Biochemist: The target is a putative non-specific serine/threonine protein kinase from Rosoideae, possibly just one domain of it.

Its sequence is: MPTLFLHFFLFLFTTTVTNLIPVVHSNYIEAQQQSLLHFKKSLDVTHSNPTKLITWNSSTDCCSWLGVTCSTNGRVVGLDLSGEHFSNRNIDNSSSLFQLQHLQSLNLAYNNFLGSSIPSAIEKLANLRYLNLSEAFFFWANSH

The starting minibinder, 79 residues long, is: MHIILDLDELTFYFEVDGVKILLRFDENGEIIFIEINGEFYFDEEDDESLIELINKYLTKEAKELFLKLFKIFKKKLKK

A model of the two together, with the target as the first chain:
Amino acid sequence: MPTLFLHFFLFLFTTTVTNLIPVVHSNYIEAQQQSLLHFKKSLDVTHSNPTKLITWNSSTDCCSWLGVTCSTNGRVVGLDLSGEHFSNRNIDNSSSLFQLQHLQSLNLAYNNFLGSSIPSAIEKLANLRYLNLSEAFFFWANSH
Amino acid sequence: MHIILDLDELTFYFEVDGVKILLRFDENGEIIFIEINGEFYFDEEDDESLIELINKYLTKEAKELFLKLFKIFKKKLKK
């Protein structure tokens, strides 16, 4: 009789360990990968020779991708796609790029965004400290 | 077109239609100077003075873009 209760308590004690931190961590890592892959999907690379975007795929950690910089906590903090020469998609405020809330550095220089306005959603990137849009051909006015 | 916003270097660079504007800030977020096409402007202490200055160089549309980006930059300087 007493040994049965002891075994039950030992079983309960060994099975009560909960580990919620990996679940929370896993959720935002997957969300970041999906946001970046959705952004990649919006790009036209048929006439470019991308050197960074070719490393982006669903079977690898996005923190290992060329052009992606992560913090020690696994947050995407840097995105450098400068000089990939992709052609314009209609980037707007709904772009999955703006879901990367920890982004500190964004470099889209030397790509072709002709036909797009600079999205106001850039303001929502509260941690952004560096932005380079040089030679990205954003529409800034009705062209003359 | 060249647009660079760098909060770590306290630098705002804007070039549209051949007009080159460089803003440099101190660590308190105050403008140290404005350079436009090689001409330096000191003592431009508020946004209204900057607006009046850029009106001399930028078209309406380019000014609207400049001000949009400038306001974003200033907000981020405050954290």
């Amino acid at each position: 009789m007493p040994t049965l209760f002891l075994h039950f308590f030992l079983f309960l004690f060994t099975t009560t360990v909960t580990n919620l931190i990996p679940v929370v961590h896993s959720n935002y890592i997957e969300a970041q990968q999906q946001s970046l892959l959705h952004f990649k999907k919006s790009l036209d690379v048929t006439h470019s020779n991308p050197t960074k975007l070719i490393t982006w795929n669903s079977s690898t950690d996005c923190c290992s991708w060329l052009g992606v910089t992560c913090s020690t906590n696994g947050r995407v903090v840097g995105l450098d796609l400068s000089g990939e020469h992709f052609s314009n998609r209609n980037i707007d405020n709904s772009s999955s790029l703006f879901q990367l809330q920890h982004l500190q550095s964004l470099n889209l220089a030397y790509n072709n965004f002709l036909g797009s306005s600079i999205p106001s959603a850039i303001e929502k990137l509260a941690n952004l400290r560096y932005l380079n849009l040089s030679e990205a051909f954003f529409f800034w006015a009705n062209s003359h | 077109m060249h647009i660079i916003l760098d909060l770590d270097e306290l630098t705002f660079y804007f070039e549209v239609d051949g007009v080159k504007i460089l803003l440099r800030f101190d660590e308190n977020g105050e403008i140290i100077f404005i350079e436009i096409n090689g001409e330096f402007y000191f003592d431009e202490e508020d946004d209204e003075s900057l607006i009046e200055l850029i009106n001399k160089y930028l078209t309406k549309e380019a000014k609207e873009l400049f001000l949009k980006l400038f306001k974003i930059f200033k907000k981020k300087l405050k954290k």

Where does it sit?

Structural biologist: Its first strand pairs with the target backbone around Tyr130 to Asn132, while its second helix lies across Ile118, Ser120, Glu123, Leu128 and Trp140. Residues numbered above 100 always belong to the target, and the rest to the binder. All structures and binding changes here are computed predictions, not measurements.

Biochemist: Each step builds on the best design so far, the baseline. What comes of His2 to Ser with Lys68 to Phe?

Structural biologist: Predicted binding is improved, and both mutations are kept. Ser2 still touches Ser134 but loses histidine's contacts with Glu135. Phe68 gives up lysine's hydrogen bond to the Ile118 backbone and stays against Ser120. A ring may cover this surface better than a flexible, charged chain, though either mutation could be responsible.

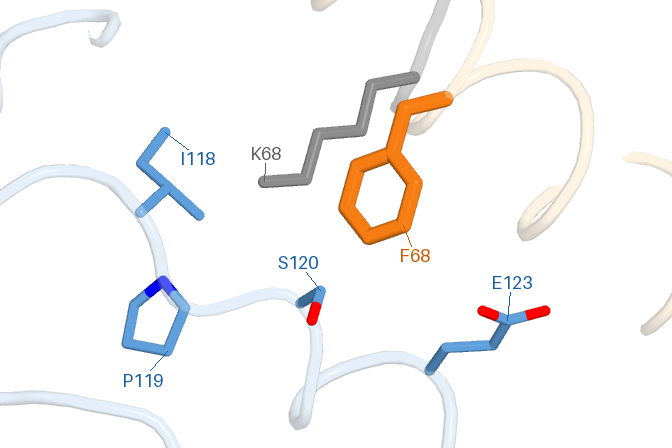
Lys68 to Phe near target Ile118, Ser120 and Glu123, with the old side chain gray, the new one orange and target residues blue. Throughout, dashed lines are the polar contacts of just the one model drawn; some don't hold up in repeat predictions, and the text doesn't count them.

Biochemist: And Leu5 to Ile, in the first strand?

Structural biologist: The modelled interaction gets stronger, so Ile5 joins the baseline. Like leucine, it rests on Leu131 and shares a backbone hydrogen bond with it. Phe68 now reaches Ile122, and Phe73 meets Leu128 and Leu131. Beta-branched residues favor strands, so isoleucine may steady the pairing.

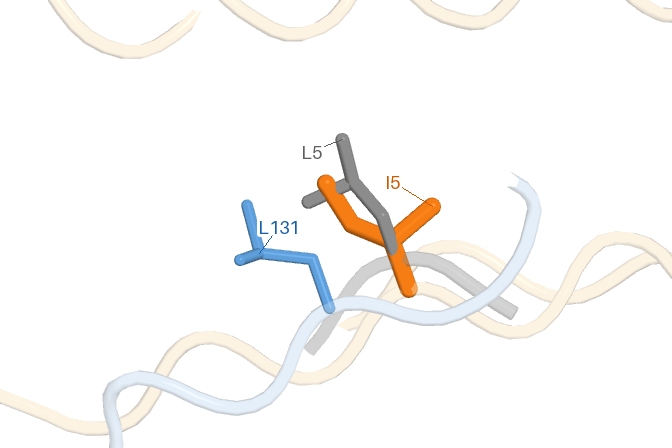
Leu5 to Ile beside target Leu131.

Biochemist: What about Glu64 to Ser and Lys76 to Asn, in the second helix?

Structural biologist: Together they improve predicted binding, and both carry forward. Glu64 has no steady contact, whereas Ser64 hydrogen-bonds to Trp140. Asn76 trades lysine's Leu128 packing and bonds to the Leu125 and Ala126 backbone for a bond to the Leu128 backbone. Ser2 gains a bond to Glu135, Phe68 exchanges Ile122 for Glu123 and Trp140, and Phe73 loses its packing. Short polar side chains may suit these spots, but their effects can't be separated.

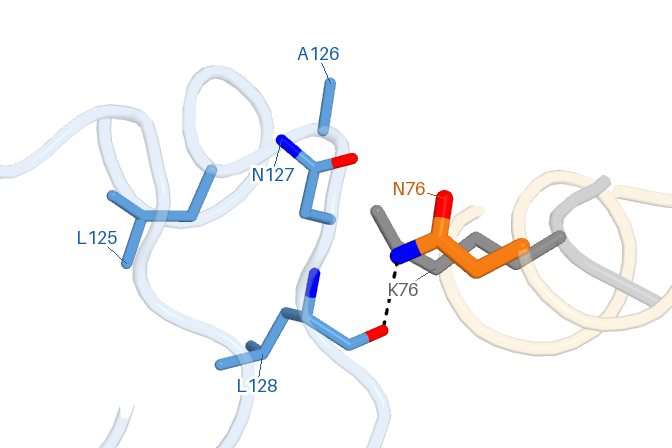
Lys76 to Asn alongside target Leu125 through Leu128.

Biochemist: How does Glu61 to Asp fare with Phe68 to Leu?

Structural biologist: Predicted binding is greatly reduced, so the baseline stands. Leu68 retains Ser120 and Glu123 but misses Trp140. That tryptophan also loses its Ser64 bond and faint contact with position 61, which a new Lys71 salt bridge to Glu123 apparently cannot offset.

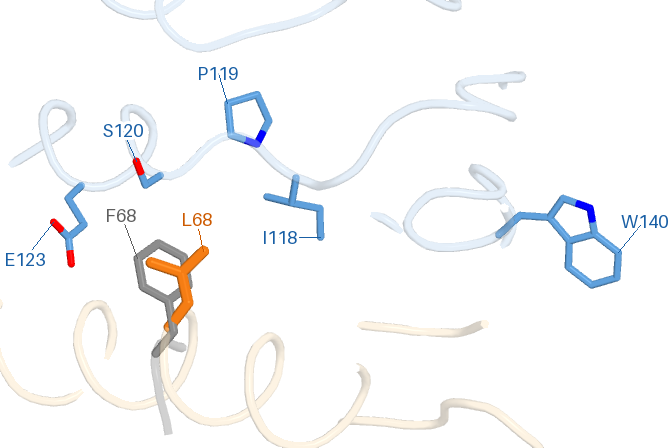
Phe68 to Leu with target Ser120, Glu123 and Trp140.

Biochemist: Ile4 to Asn with Phe68 to Trp?

Structural biologist: Predicted binding is essentially unchanged, and neither is adopted. Asn4 keeps Asn132 but loses Tyr130. Trp68 touches Ile118 and Ser120 and hydrogen-bonds to Glu123. Trp140 loses positions 64 and 68 but gains Met1 and Val16, so gains and losses may cancel.

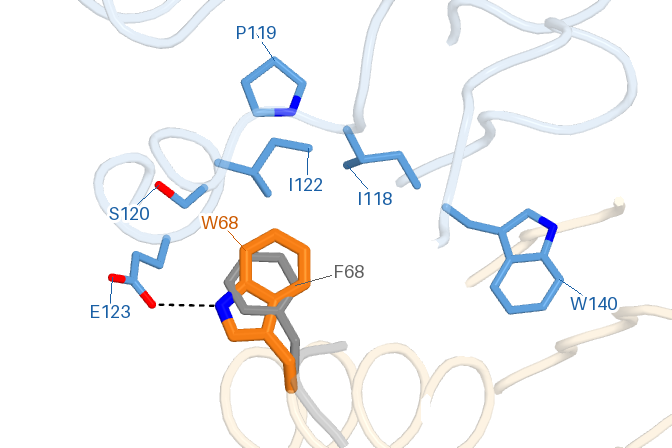
Phe68 to Trp among target Ile118, Ser120, Glu123 and Trp140.

Biochemist: What follows from Asp6 to Glu and Phe68 to Tyr?

Structural biologist: The modelled interaction gets much weaker. Glu6 still lies against Tyr130, while Tyr68 bonds to the Ser120 backbone and touches Ile122 instead of Glu123. The loss of the Asp8 salt bridge to Arg129, the Ser2 bond to Glu135 and Ile4's contact with Tyr130 may contribute.

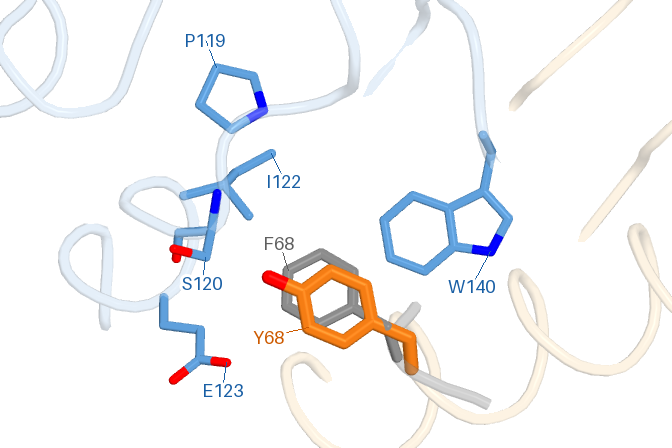
Phe68 to Tyr near target Ser120, Ile122 and Trp140.

Biochemist: And Leu7 to Tyr, in the loop after the first strand?

Structural biologist: That sharply reduces predicted binding. Both residues lie against Arg129 and make the same backbone hydrogen bond, so the contacts don't explain the drop.

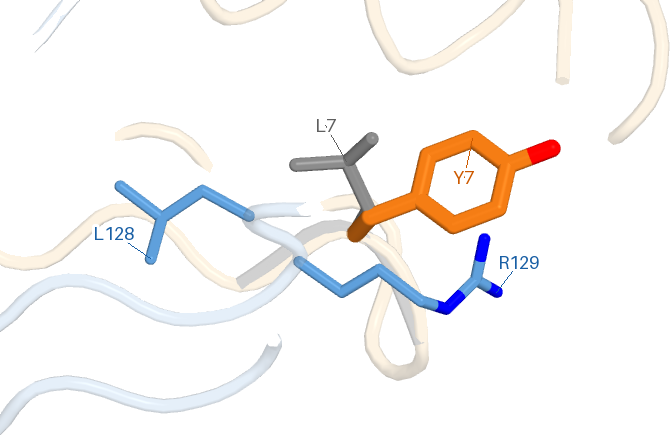
Leu7 to Tyr beside target Leu128 and Arg129.

Biochemist: What does Phe68 to Tyr do alone?

Structural biologist: Predicted binding is reduced. The ring keeps Ser120 and Trp140 and adds a bond to the Ser120 backbone, but leaves Glu123. Accommodating the hydroxyl may pull it into a poorer position.

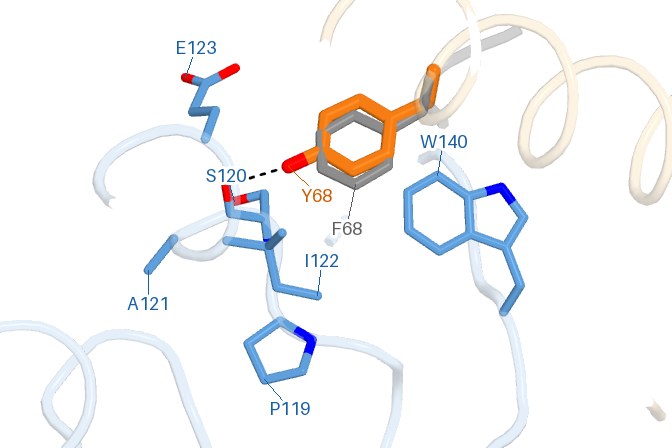
Phe68 to Tyr with target Ser120, Glu123 and Trp140.

Biochemist: Suppose Leu7 to Tyr comes with Phe68 to Val?

Structural biologist: The modelled interaction is far weaker. The binder can't be placed reliably, so there are no new contacts to interpret. Tyr7 is already costly alone, leaving valine's share unknown.

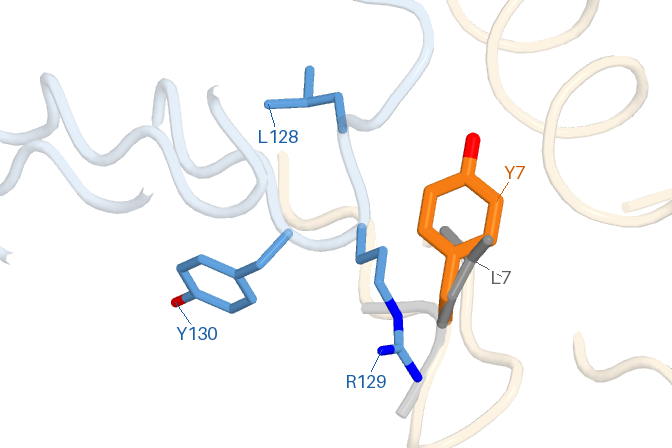
Leu7 to Tyr near target Leu128, Arg129 and Tyr130.

Biochemist: How about Leu69 to Ala with Asn76 to His?

Structural biologist: This step reduces predicted binding. Ala69 loses leucine's glancing contact with Leu131. His76 rests on Leu128 and bonds to the Leu125 and Ala126 backbone, much like the earlier lysine. Hydrogen bonds from Ser2, Ile3 and Ser64 disappear, suggesting a shift across the interface.

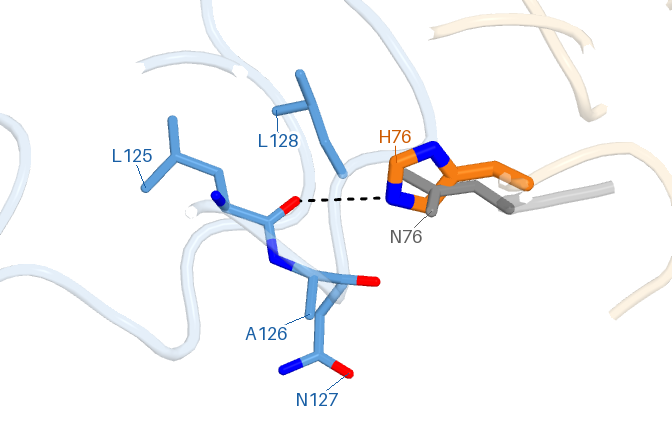
Asn76 to His alongside target Leu125, Ala126 and Leu128.

Biochemist: Back in the strand, Ile5 to Trp?

Structural biologist: The modelled interaction gets weaker. Trp5 preserves the Leu131 contacts and adds Leu128, but Ser2 and Ser64 lose their hydrogen bonds, and Phe68 moves from Glu123 to Ile122. The bulky ring may displace the neighboring helix.

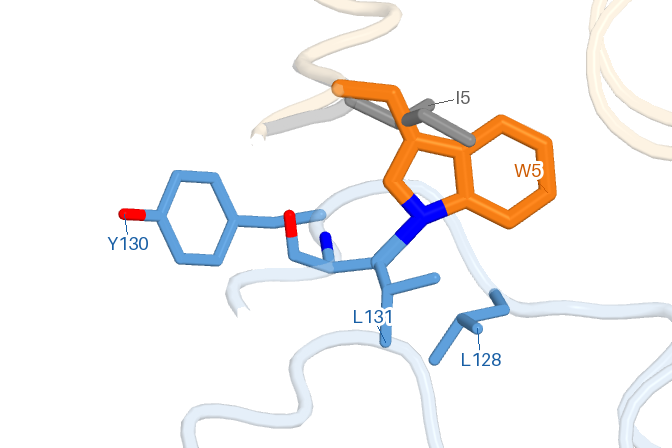
Ile5 to Trp beside target Leu128, Tyr130 and Leu131.

Biochemist: What happens with Phe68 to Tyr plus Asn76 to Asp?

Structural biologist: Predicted binding is greatly reduced. Tyr68 again leaves Glu123, and Asp76 only grazes Ala126, Leu128 and Arg129. Aspartate lacks asparagine's hydrogen-bond donor, which may explain the missing Leu128 bond and a larger drop than with Tyr68 alone.

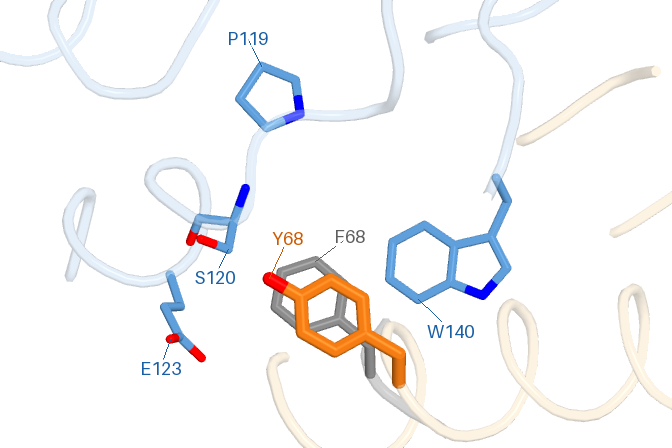
Phe68 to Tyr near target Pro119, Ser120, Glu123 and Trp140.

Biochemist: And Phe70 to Tyr with Asn76 to Tyr?

Structural biologist: The pair makes the modelled interaction much weaker. Neither residue at position 70 has a steady target contact. Tyr76 spreads over Leu125, Ala126 and Leu128, bonding to the backbone of Leu125 instead of Leu128. Phe68 loses Glu123 and Ile72 loses Ile122, perhaps because added bulk lifts the helix.

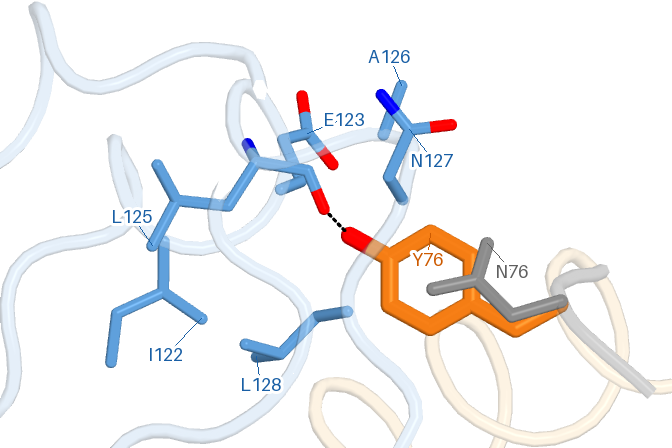
Asn76 to Tyr with target Leu125, Ala126 and Leu128.

Biochemist: Leu7 to Asp together with Leu65 to Val?

Structural biologist: Predicted binding is strongly reduced. Asp7 touches Arg129 but loses the backbone bond and forms no salt bridge. The shorter Val65 keeps Trp140 but no longer reaches Ile118. Met1 and Ser2 also lose their Glu135 bonds, so both strand and helix seem loosened.

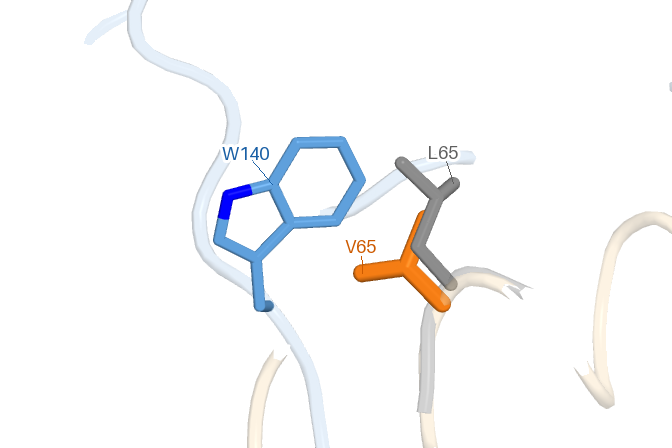
Leu65 to Val beside target Trp140, with the old binder laid onto the new pose.

Biochemist: What about Glu61 to Asp by itself?

Structural biologist: Predicted binding is about the same, and Glu61 stays. Either acid only brushes Trp140, with aspartate also grazing Asn142. This points to Leu68 as the likely cause of the large loss when those mutations are paired.

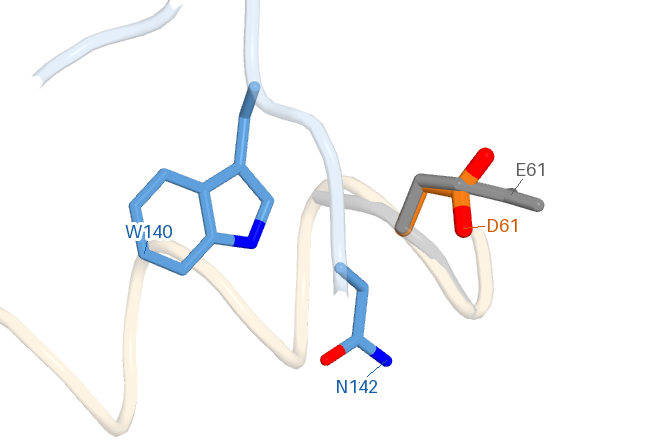
Glu61 to Asp near target Trp140 and Asn142.

Biochemist: And Asp6 to Met with Glu61 to Val?

Structural biologist: The modelled interaction becomes far weaker, with no dependable placement of the binder. In the baseline, Asp6 rests on Tyr130 and Glu61 is peripheral. Both mutations swap an acid for a hydrophobic residue, but the cause is unresolved.

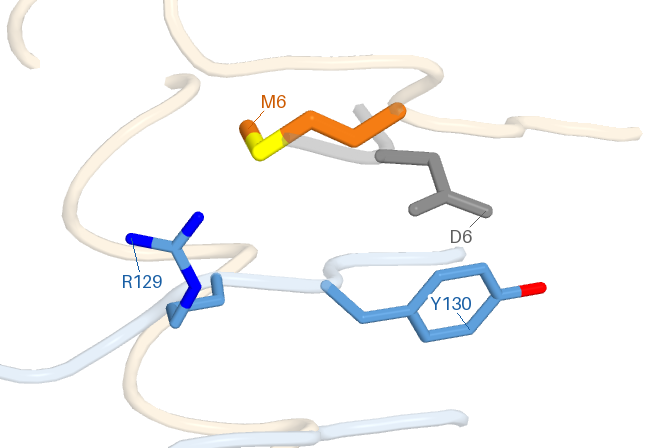
Asp6 to Met near target Arg129 and Tyr130, with the variant laid onto the earlier design's pose.

Biochemist: How do Ile4 to Lys and Asp8 to Glu compare?

Structural biologist: They leave predicted binding roughly unchanged, so the baseline holds. Lys4 still meets Tyr130 and Asn132, probably through its hydrocarbon stem, and Glu8 preserves the Arg129 salt bridge. Ile5 loses its Leu131 packing, while Phe73 gains contacts there.

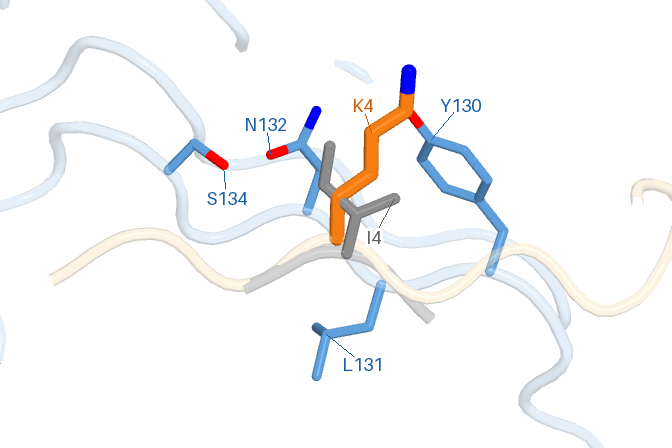
Ile4 to Lys beside target Tyr130 and Asn132.

Biochemist: What about Ile3 to Tyr with Ile4 to Tyr?

Structural biologist: Predicted binding is much reduced. Tyr3 leans on Leu133 but loses the backbone bond to it, Tyr4 loses Tyr130, and Leu65 leaves Ile118. Adjacent large rings may distort the strand pairing.

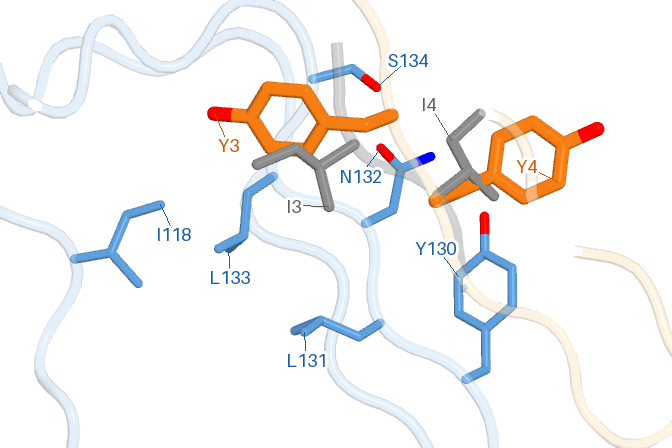
Ile3 to Tyr and Ile4 to Tyr with target Ile118 and Tyr130 through Ser134.

Biochemist: Which design comes out best overall?

Structural biologist: The baseline from the third step, carrying His2 to Ser, Leu5 to Ile, Glu64 to Ser, Lys68 to Phe and Lys76 to Asn. Its predicted binding is greatly improved over the start, and its interface is modelled with confidence.

Its sequence is: MSIIIDLDELTFYFEVDGVKILLRFDENGEIIFIEINGEFYFDEEDDESLIELINKYLTKEAKSLFLFLFKIFKKNLKK

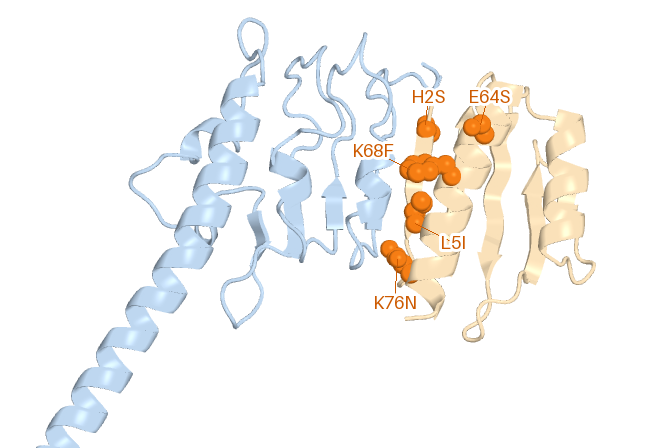
The whole final complex, with the target pale blue, the binder pale orange and side chains that differ from the start as orange spheres.

Biochemist: So what does this target want from a binder?

Structural biologist: The predictions favor backbone pairing from binder positions 1, 3, 5 and 7 to target Glu135, Leu133, Leu131 and Arg129. They prefer isoleucine at 5 over leucine or tryptophan, and leucine at 7. Position 4 appears more tolerant, and either acid at 8 can reach Arg129.

On the helix, they favor Leu65 spanning Ile118 and Trp140, Phe68 against Ser120, Glu123 and Trp140, and Ile72 against Ile122 and Glu123. Small polar Ser64 and Asn76, supported as a pair, supply hydrogen bonds on either side.

They disfavor tyrosine at 7 or 68, tryptophan at 5 and probably leucine at 68. Combined mutations also caution against tyrosines at 3 and 4, a shorter residue at 65, and an acid or ring at 76. Extra local contacts often accompany weaker predicted binding, so the favored side chains are those that keep strand and helix seated together.